The target was the addiction module toxin RelE from Pseudomonadota: MPLPNGVCRLKLKWTRRALQQLKEAQEYISKDNPAAANDVAKHIAEATHLLLTQSQLGRTGRVKGTREWVVNKTPYLLAYTVENNTLQILSVIHSKQNWPRSL

The starting binder was an antibody Fv, shown as heavy chain then light chain, with residues numbered sequentially along each: VH: QVQLQQSGGGSVKPGGSLKLSCSASGFTVSNYDMSWVRQTPEKRLEWVASMDSNGEADYPDTVKGRFTISRDTVKNIVYLQMSSLRSEDTAMYYCVRDYGPDFYWGQGTTVTVSS VL: DVLLTQTPLSLPVSLGEQASISCRSSQSVLSLILSEYLEWYLQKPGQSPKLLIYKISERASGVPDRFSGSGSGTDFTLKISRVEAEDLGIYYCFQEFNDRWTFGGGTKLEIK

Computed backbone of the complex, before any changes:
Amino acid sequence: MPLPNGVCRLKLKWTRRALQQLKEAQEYISKDNPAAANDVAKHIAEATHLLLTQSQLGRTGRVKGTREWVVNKTPYLLAYTVENNTLQILSVIHSKQNWPRSL
Amino acid sequence: QVQLQQSGGGSVKPGGSLKLSCSASGFTVSNYDMSWVRQTPEKRLEWVASMDSNGEADYPDTVKGRFTISRDTVKNIVYLQMSSLRSEDTAMYYCVRDYGPDFYWGQGTTVTVSS
Amino acid sequence: DVLLTQTPLSLPVSLGEQASISCRSSQSVLSLILSEYLEWYLQKPGQSPKLLIYKISERASGVPDRFSGSGSGTDFTLKISRVEAEDLGIYYCFQEFNDRWTFGGGTKLEIK
Repeated sequence: MPLPNGVCRLKLKWTRRALQQLKEAQEYISKDNPAAANDVAKHIAEATHLLLTQSQLGRTGRVKGTREWVVNKTPYLLAYTVENNTLQILSVIHSKQNWPRSL
Repeated sequence: QVQLQQSGGGSVKPGGSLKLSCSASGFTVSNYDMSWVRQTPEKRLEWVASMDSNGEADYPDTVKGRFTISRDTVKNIVYLQMSSLRSEDTAMYYCVRDYGPDFYWGQGTTVTVSS
Repeated sequence: DVLLTQTPLSLPVSLGEQASISCRSSQSVLSLILSEYLEWYLQKPGQSPKLLIYKISERASGVPDRFSGSGSGTDFTLKISRVEAEDLGIYYCFQEFNDRWTFGGGTKLEIK
């Protein structure tokens, strides 16, 4: 059941870094396969909507105070926090990349 | 019952300043995201300021540096301080409480900037 | 940044006819991710804007079922199956992202 209007539903925010990482991932994939780039975007959107209702599903992240969610059917994960009624996407990370020391 | 009562509009020459007030009742302004939206004479709606529940403000580039959103959590009032006003700032200004898809809009106050 | 383009800007109709209003977001990847945040507002003469549709197709409380929203990706449509006099006014599509708000340019629904 979707939450009713005005209930404690989390607000969604993206950091500048996370938005840049998303754009870079989409541009990279789109050069070879625009349809796959669209599919990845859709799966990322689905993951953020799920986390807005069930933010505790992500595992404890490598950066202290963060959580991580592997985006289904993609090699990407979302690093995020939940504070002050806000789910904030800190990074969009490809599984083969080195993990940042700060987000 | 939620209400947003606005005041502080008027006429001013270019380069002038005005401070708009939005008095809230039926809820506490610091528990919600509060925004200002203006409607131009051409009936375009334009977002001009927001303050989240943490007190963090954001603005579009068109007004950044000239407009300041603030609040008084004791009096339960949200303000919009406008300075360096230009003719394109002429509009009806609305105070809006953001509560998911349930927005509450004030009655609006008119700001006219003309020579 | 996301831009919302509405067409038409003016829509004259006869009472009882169907009306259809288009909203197109920019073609950026962000628009594809934000498609479920698309809302529609109606501003009747002398009133503030009021929510009609949220999440593309969900009617707000009290909105008659003659209003329907549809669309995906970057292309969205609001339809009014049988226009009534109380439906006249200006319709806006809307998206919120990172607490920033974007409105379409508006569509004035008026009687022929």

The structures and the effects on binding described here were computed from models, and none has been tested at the bench.

The first mutant carried light-chain Y54→K, a framework swap, and was predicted to be binding-neutral against the reference, which stayed as it was. Neither the tyrosine nor the lysine made a steady contact with the target. The salt bridge between heavy-chain D52 and target K13 disappeared from the model, but the predicted binding hardly moved, so that bridge was probably not decisive.

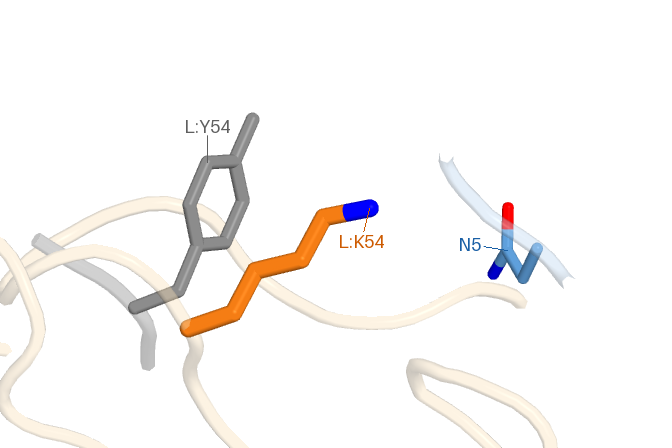
Light-chain Y54→K is shown near target N5, with the old side chain in gray, the new one in orange and the target's residue in blue. These views use one predicted model apiece and draw its polar contacts as dashes; the discussion ignores those that don't recur across predictions.

Next came light-chain Y37→T, in CDR-L1: probably a neutral change, by the model's estimate, and the reference was kept. Y37 had packed against target L12, whereas T37 only grazed H49. The binder settled in a slightly different pose, in which the backbone of heavy-chain G100 hydrogen-bonded to R9 and light-chain I33 packed on I44. These new contacts may have offset the loss of the aromatic ring.

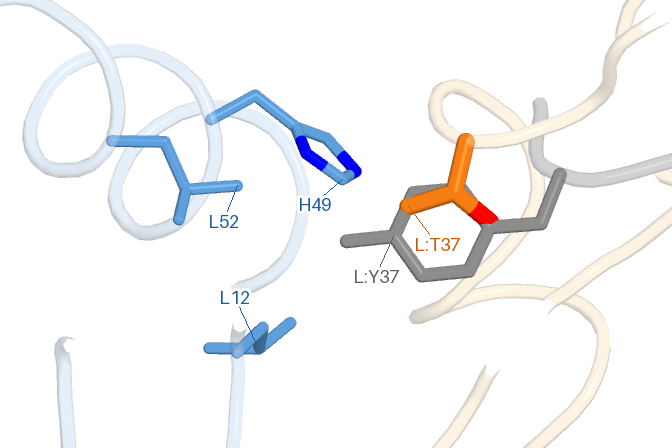
Light-chain Y37→T is shown with target L12, H49 and L52.

Carrying heavy-chain Y99→E plus light-chain I33→L, the binder was predicted to attach with equal firmness, and the reference did not change. Y99, in CDR-H3, had made only a slight contact with target V7, and E99 made none that lasted. In CDR-L1, L33 kept the packing of I33 on L22 and A45 and added W14, as might be expected of two aliphatic side chains of equal size. Light-chain E36 lost its packing on H49 as the pose moved.

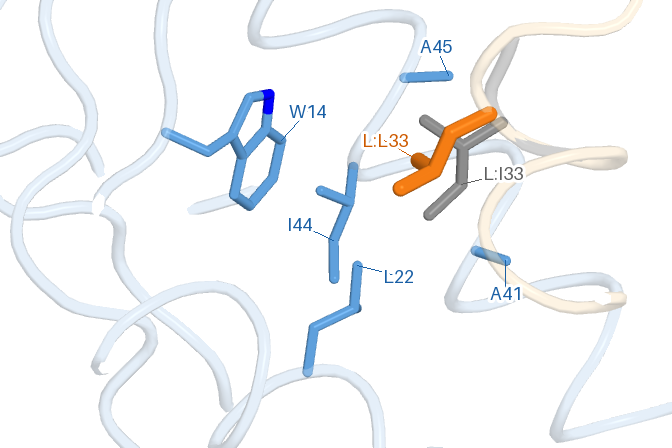
Light-chain I33→L is shown with target W14, L22, A41, I44 and A45.

Heavy-chain D98→V, in CDR-H3, was predicted to be binding-neutral, and the mutant did not replace the reference. D98 had formed a salt bridge with target K11, which the uncharged valine could not do. Heavy-chain D33 and light-chain D99 also paired with K11 in the reference, so the loss of one acid was perhaps tolerable. The pose shifted, and neighboring Y99 packed on L3.

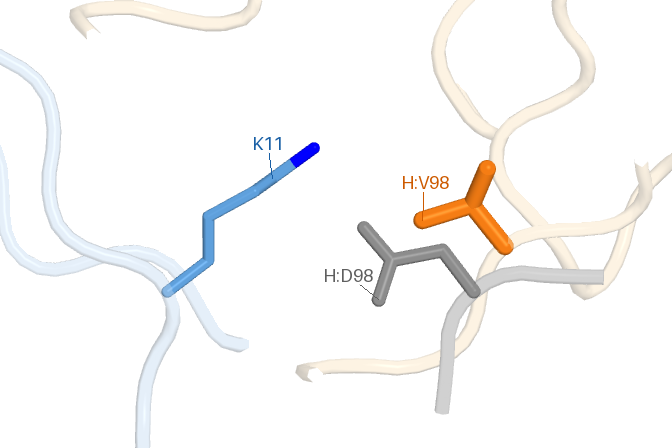
Heavy-chain D98→V is shown with target K11.

A second swap at light-chain position 37, Y37→R, was again probably a neutral change in the predictions, and the reference was retained. R37 found no steady partner on the target, so the packing on L12 was lost. Elsewhere, heavy-chain N54 hydrogen-bonded to the backbone of N84 and light-chain D99 packed on K13, while the salt bridge from heavy-chain D52 to K13 was lost. With threonine and arginine both neutral here, the tyrosine's contact with L12 seemed dispensable in this reference.

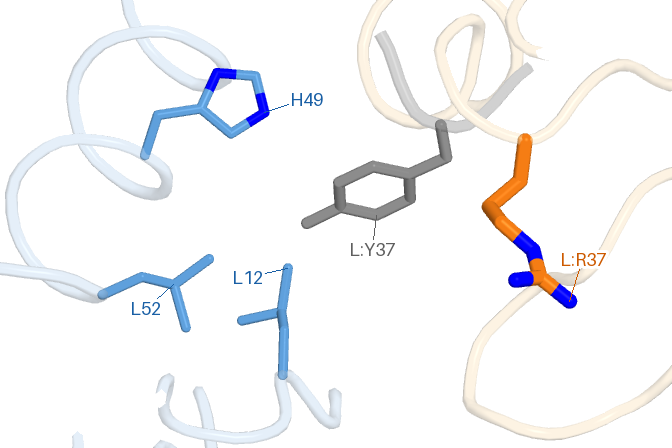
Light-chain Y37→R is shown with target L12, H49 and L52.

Carrying heavy-chain N54→R plus light-chain V29→L, I33→L and N98→M, the binder was predicted to attach less firmly, and the reference stood. In that reference, N54 packed on target N84, V29 on Q26, and I33 on L22 and A45, while N98 packed on K13 and W14 and hydrogen-bonded to the backbone of W14. The model could not place this mutant reliably, so its new contacts could not be read. Methionine cannot replace the side-chain hydrogen bond of N98, which may have contributed, but the four swaps were not separated.

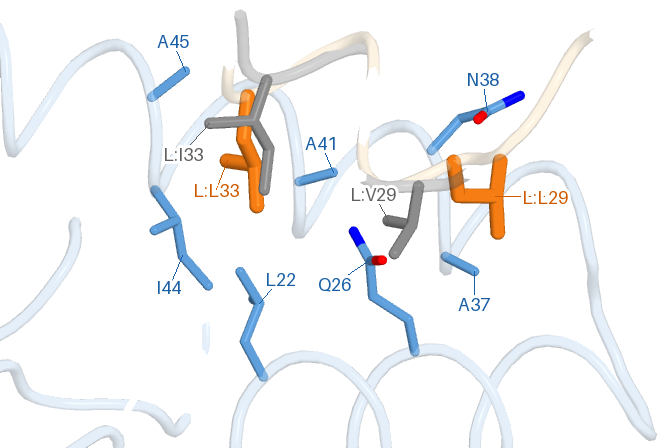
Light-chain I33→L and V29→L are shown with target L22, Q26, A37, N38, A41, I44 and A45.

Heavy-chain G100→P plus light-chain E36→M was a predicted gain for binding, and this mutant became the new reference. P100, in CDR-H3, lightly touched target R9 and N85, where the glycine had made no steady contact. In CDR-L1, M36 kept the packing on H49 but gave up the hydrogen bond of E36. Heavy-chain Y99 now packed on K11, and the salt bridge to K13 passed from heavy-chain D52 to D33. The added hydrophobic surface may have helped, though the credit could not be divided between the two swaps.

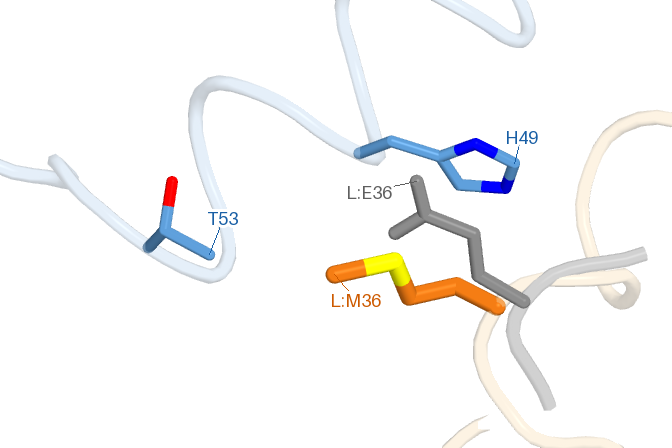
Light-chain E36→M is shown with target H49 and T53, the old binder laid onto the new pose.

Heavy-chain D98→E plus light-chain I33→F, M36→P and Y37→F gave what was probably a worse binder, according to the model, and the reference was kept. There, D98 bridged to target K11, I33 packed on W14, L22, I44 and A45, M36 packed on H49, and Y37 packed on L52 and hydrogen-bonded to the backbone of L10. No trustworthy pose emerged for the mutant. Proline's rigidity may have disturbed the CDR-L1 loop, but three other swaps came with it.

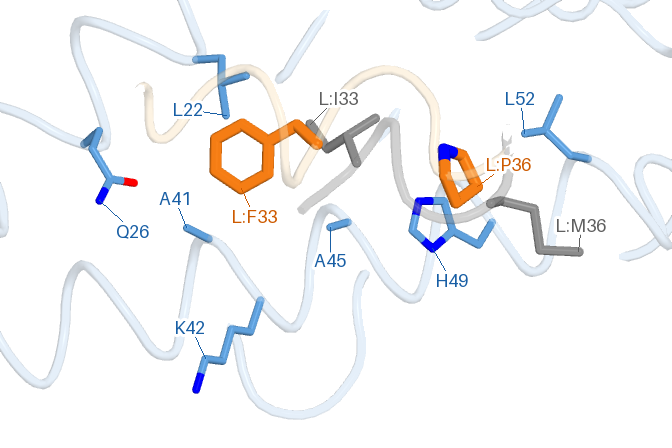
Light-chain I33→F and M36→P are shown with target L22, Q26, A41, K42, A45, H49 and L52.

Carrying heavy-chain S53→T, A57→T and P101→T plus light-chain L32→H, the binder was predicted to attach far more firmly, and it became the new reference. The clearest local change was in CDR-L1: L32 had only brushed the target, whereas H32 hydrogen-bonded to N38 and packed on A41 and K42. T53 and T57 made no steady contact, and T101 merely grazed M1. In the shifted pose, the side chain of heavy-chain Y99 hydrogen-bonded to the backbone of R9 and light-chain L30 packed on L19, while the salt bridges of heavy-chain D33 and D98 and the packing of light-chain V29 on L22 were lost. Histidine's polarity probably suited N38, but the swaps were not tested singly.

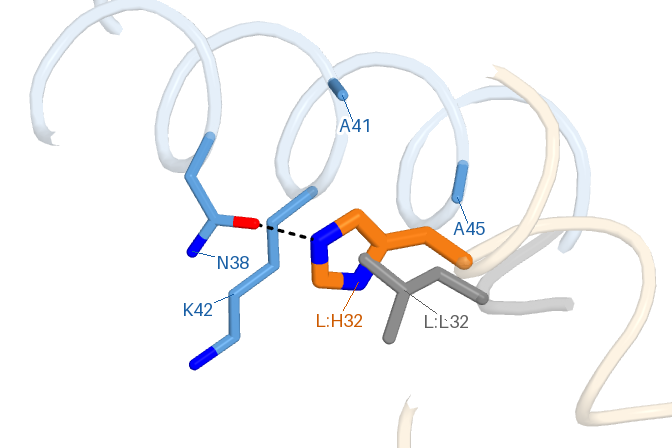
Light-chain L32→H is shown with target N38, A41, K42 and A45.

Heavy-chain N54→D and D102→L plus light-chain F97→N and N98→L was a large predicted loss for binding, and the reference was unchanged. F97, in CDR-L3, had packed on target W14 and L19, and its neighbor N98 had hydrogen-bonded to the backbone of W14. N54 had only touched N84, and D102 had no steady contact. The mutant had no dependable modeled pose. Asparagine lacks the aromatic surface of F97 and leucine the polar group of N98, so both swaps may have hurt.

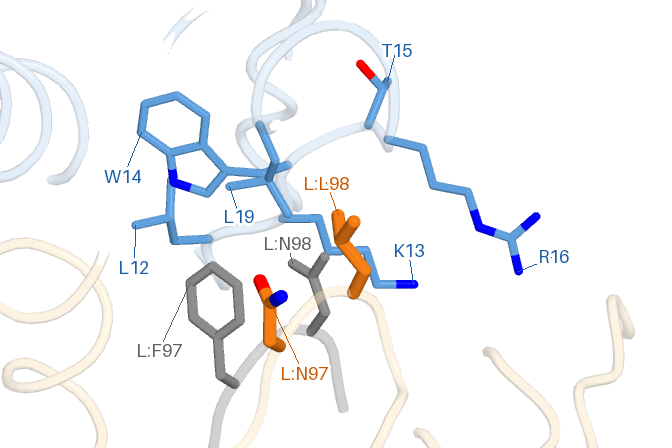
Light-chain N98→L and F97→N are shown with target L12, K13, W14, T15, R16 and L19.

Heavy-chain N54→G and P100→Q plus light-chain L30→P and N98→L came next: probably a much worse binder, the model suggested, and the reference remained. L30 had packed on target L19, N98 had hydrogen-bonded to the backbone of W14, and N54 and P100 had made slight contacts with N84 and R9. Again the mutant could not be placed with confidence. Leucine at position 98 could not supply the side-chain hydrogen bond, a plausible part of the loss, but the blame could not be assigned.

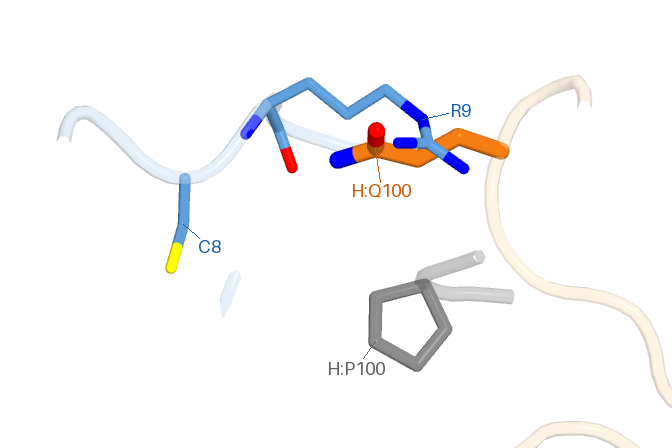
Heavy-chain P100→Q is shown with target C8 and R9, the mutant laid onto the earlier design's pose.

Carrying heavy-chain Y99→H alone, the binder was predicted to attach far less firmly, and the reference was kept. Y99 had hydrogen-bonded to the backbone of target R9 and packed on K11; H99 only skimmed P2 and P4. Heavy-chain P100 packed on R9 and light-chain M36 on L52 in the shifted pose, without making up the difference. The smaller histidine ring probably could not replace the tyrosine's combined packing and hydrogen bonding.

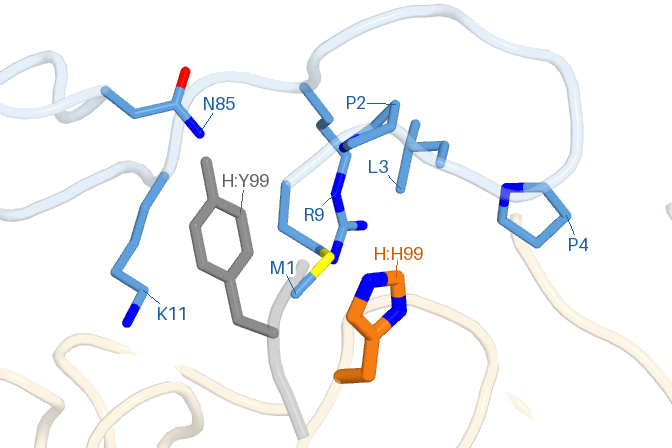
Heavy-chain Y99→H is shown with target M1, P2, L3, P4, R9, K11 and N85.

Light-chain D99→T, in CDR-L3, was a predicted loss for binding, and the reference stayed in place. D99 had formed salt bridges with target K11 and K13, while T99 only packed on K11. Light-chain V29, Y37 and N98 gained packing on L22, L52 and W14 respectively, yet the prediction still fell. The likely reason was charge: threonine has no negative group to pair with the two lysines.

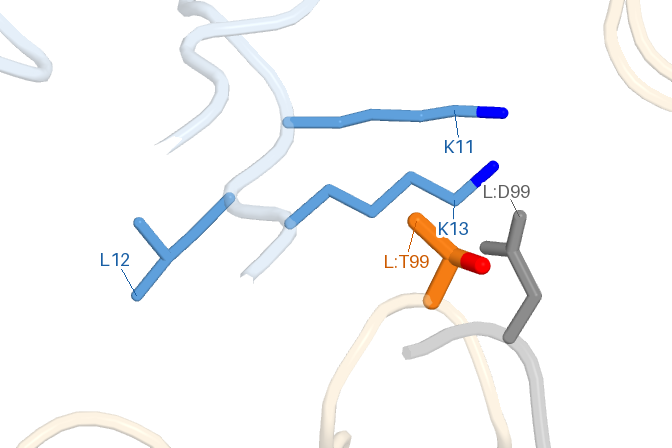
Light-chain D99→T is shown with target K11, L12 and K13.

Heavy-chain Y99→Q was probably a much worse binder in the model's estimate, and the reference was again retained. Q99 made no steady contact, so both the hydrogen bond to the backbone of target R9 and the packing on K11 were lost. Glutamine is polar but has no aromatic ring, which suggests that polarity alone was not enough at this position.

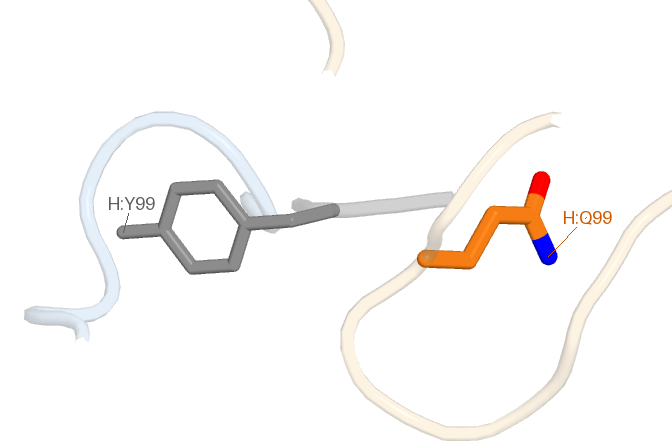
Heavy-chain Y99→Q is shown with the old binder laid onto the new pose, where no target residue is close enough to be drawn.

Carrying light-chain Y37→L, the binder was predicted to attach more firmly, and this mutant became the new reference. L37 itself made only a slight contact with target L12, on which Y37 had packed. The larger changes lay in CDR-H3, where D98 formed a salt bridge with R9, and Y99 packed on L10 and hydrogen-bonded to the side chain of R9 instead of its backbone. Light-chain F97 lost its packing on L19. The gain therefore probably came from the shifted pose more than from the leucine's own contact.

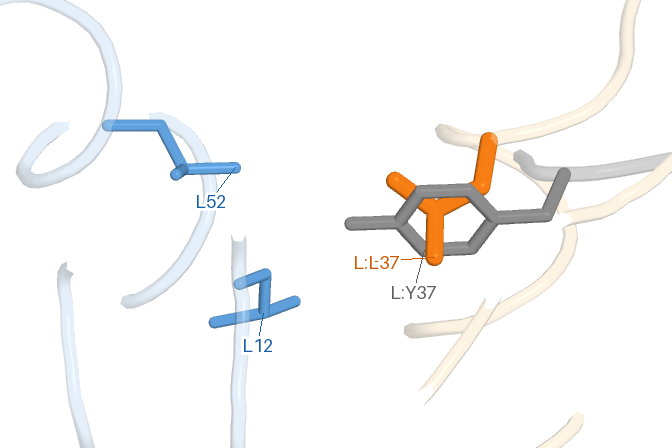
Light-chain Y37→L is shown with target L12 and L52.

Heavy-chain F103→Y plus light-chain E39→P, F97→S and N98→R was a large predicted loss for binding, and the reference was kept. F97 had packed on target L12 and W14, N98 had hydrogen-bonded to the backbone of W14, and F103 and E39 had each lightly touched R9. The model offered no reliable pose for the mutant. Small, polar serine could not restore the packing of F97, a likely contributor among four unseparated swaps.

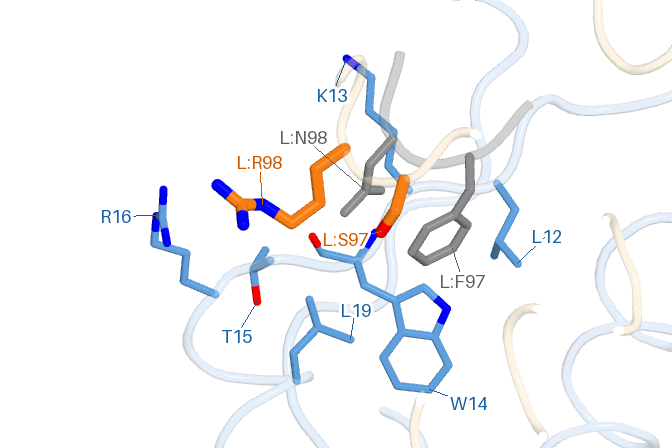
Light-chain N98→R and F97→S are shown with target L12, K13, W14, T15, R16 and L19.

Light-chain A60→F, in CDR-L2, was probably a worse binder, as modeled, and did not displace the reference. Neither the alanine nor the phenylalanine held a steady contact with the target. Heavy-chain D52 and D98 formed salt bridges with K13 and K11, but Y99 lost its hydrogen bond to R9 and its packing on L10, and P100 lost its packing on N85. The lost CDR-H3 contacts may account for the decline; how the distant swap caused them was not clear.

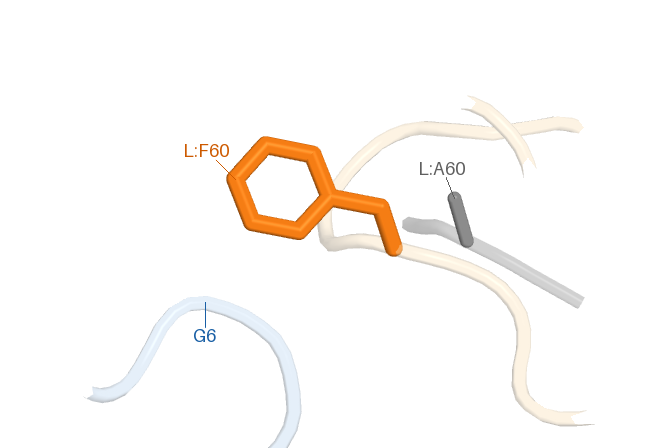
Light-chain A60→F is shown with target G6.

Carrying heavy-chain D58→Y plus light-chain M36→G, I56→V and D99→G, the binder was predicted to attach far less firmly, and the reference was not replaced. Y58 gained a hydrogen bond to target K13, but G36 barely reached H49, and G99 lost the salt bridges to K11 and K13. V56, like I56, had no steady contact. Heavy-chain Y99 also lost its contacts with R9 and L10. Glycine's lack of a side chain probably mattered at positions 36 and 99, though the shares could not be separated.

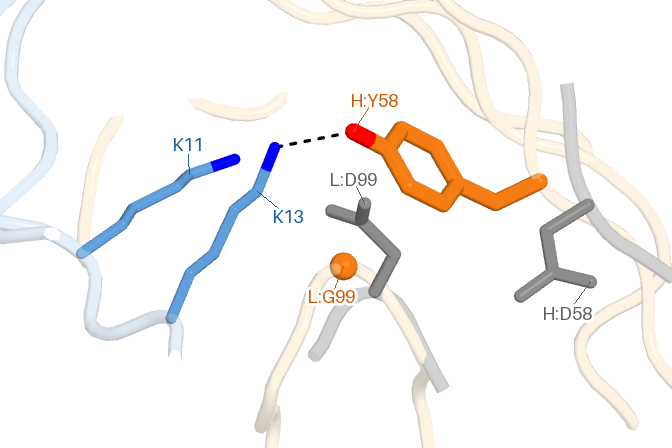
Light-chain D99→G and heavy-chain D58→Y are shown with target K11 and K13.

The best design overall was thus the light-chain Y37→L mutant, which also carried heavy-chain S53→T, A57→T, G100→P and P101→T and light-chain L32→H and E36→M. It was predicted to bind far better than the starting antibody: VH: QVQLQQSGGGSVKPGGSLKLSCSASGFTVSNYDMSWVRQTPEKRLEWVASMDTNGETDYPDTVKGRFTISRDTVKNIVYLQMSSLRSEDTAMYYCVRDYPTDFYWGQGTTVTVSS VL: DVLLTQTPLSLPVSLGEQASISCRSSQSVLSHILSMLLEWYLQKPGQSPKLLIYKISERASGVPDRFSGSGSGTDFTLKISRVEAEDLGIYYCFQEFNDRWTFGGGTKLEIK

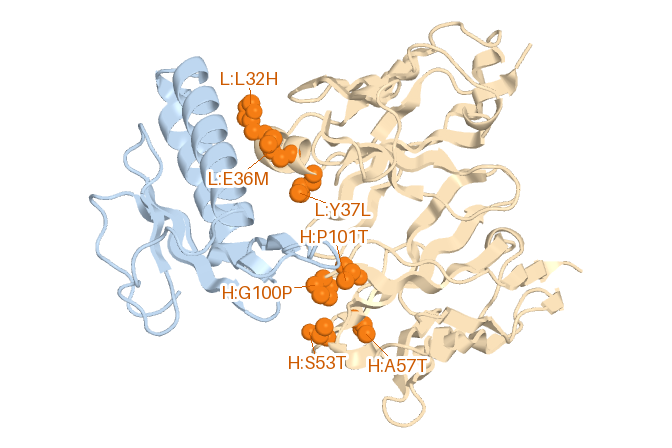
The whole final complex is shown with the target in pale blue, the binder in pale orange and the side chains that differ from the start as orange spheres.

Taken together, the predictions favored a binder that met the basic strand of RelE, around R9, K11 and K13, with acids and a tyrosine. Light-chain position 99 called for an acid: threonine alone weakened the predicted binding, and glycine appeared in a losing group. Heavy-chain Y99 became important only once the pose had brought it onto R9 and K11; glutamate had been neutral earlier, with I33→L alongside, but histidine and glutamine were later each very costly. Heavy-chain D98 was less strict, since valine was neutral in the starting context.

Around W14, the modeled interface used an aromatic side chain at light-chain position 97 and asparagine at 98. Every replacement tried at either position fell in a losing group, so keeping both was the cautious choice, not a proven need. Along the helices, the favored light chain placed aliphatic residues at 29, 30 and 33, histidine at 32 near N38, and methionine at 36 against H49, though the gains at 32 and 36 came with other swaps. Position 37 tolerated threonine and arginine early and favored leucine later. The predictions advised against removing the acid at light-chain 99, replacing heavy-chain Y99 once it was engaged, or placing a bulky phenylalanine at light-chain 60. They also gave reason for caution with proline in CDR-L1, which appeared only in losing groups.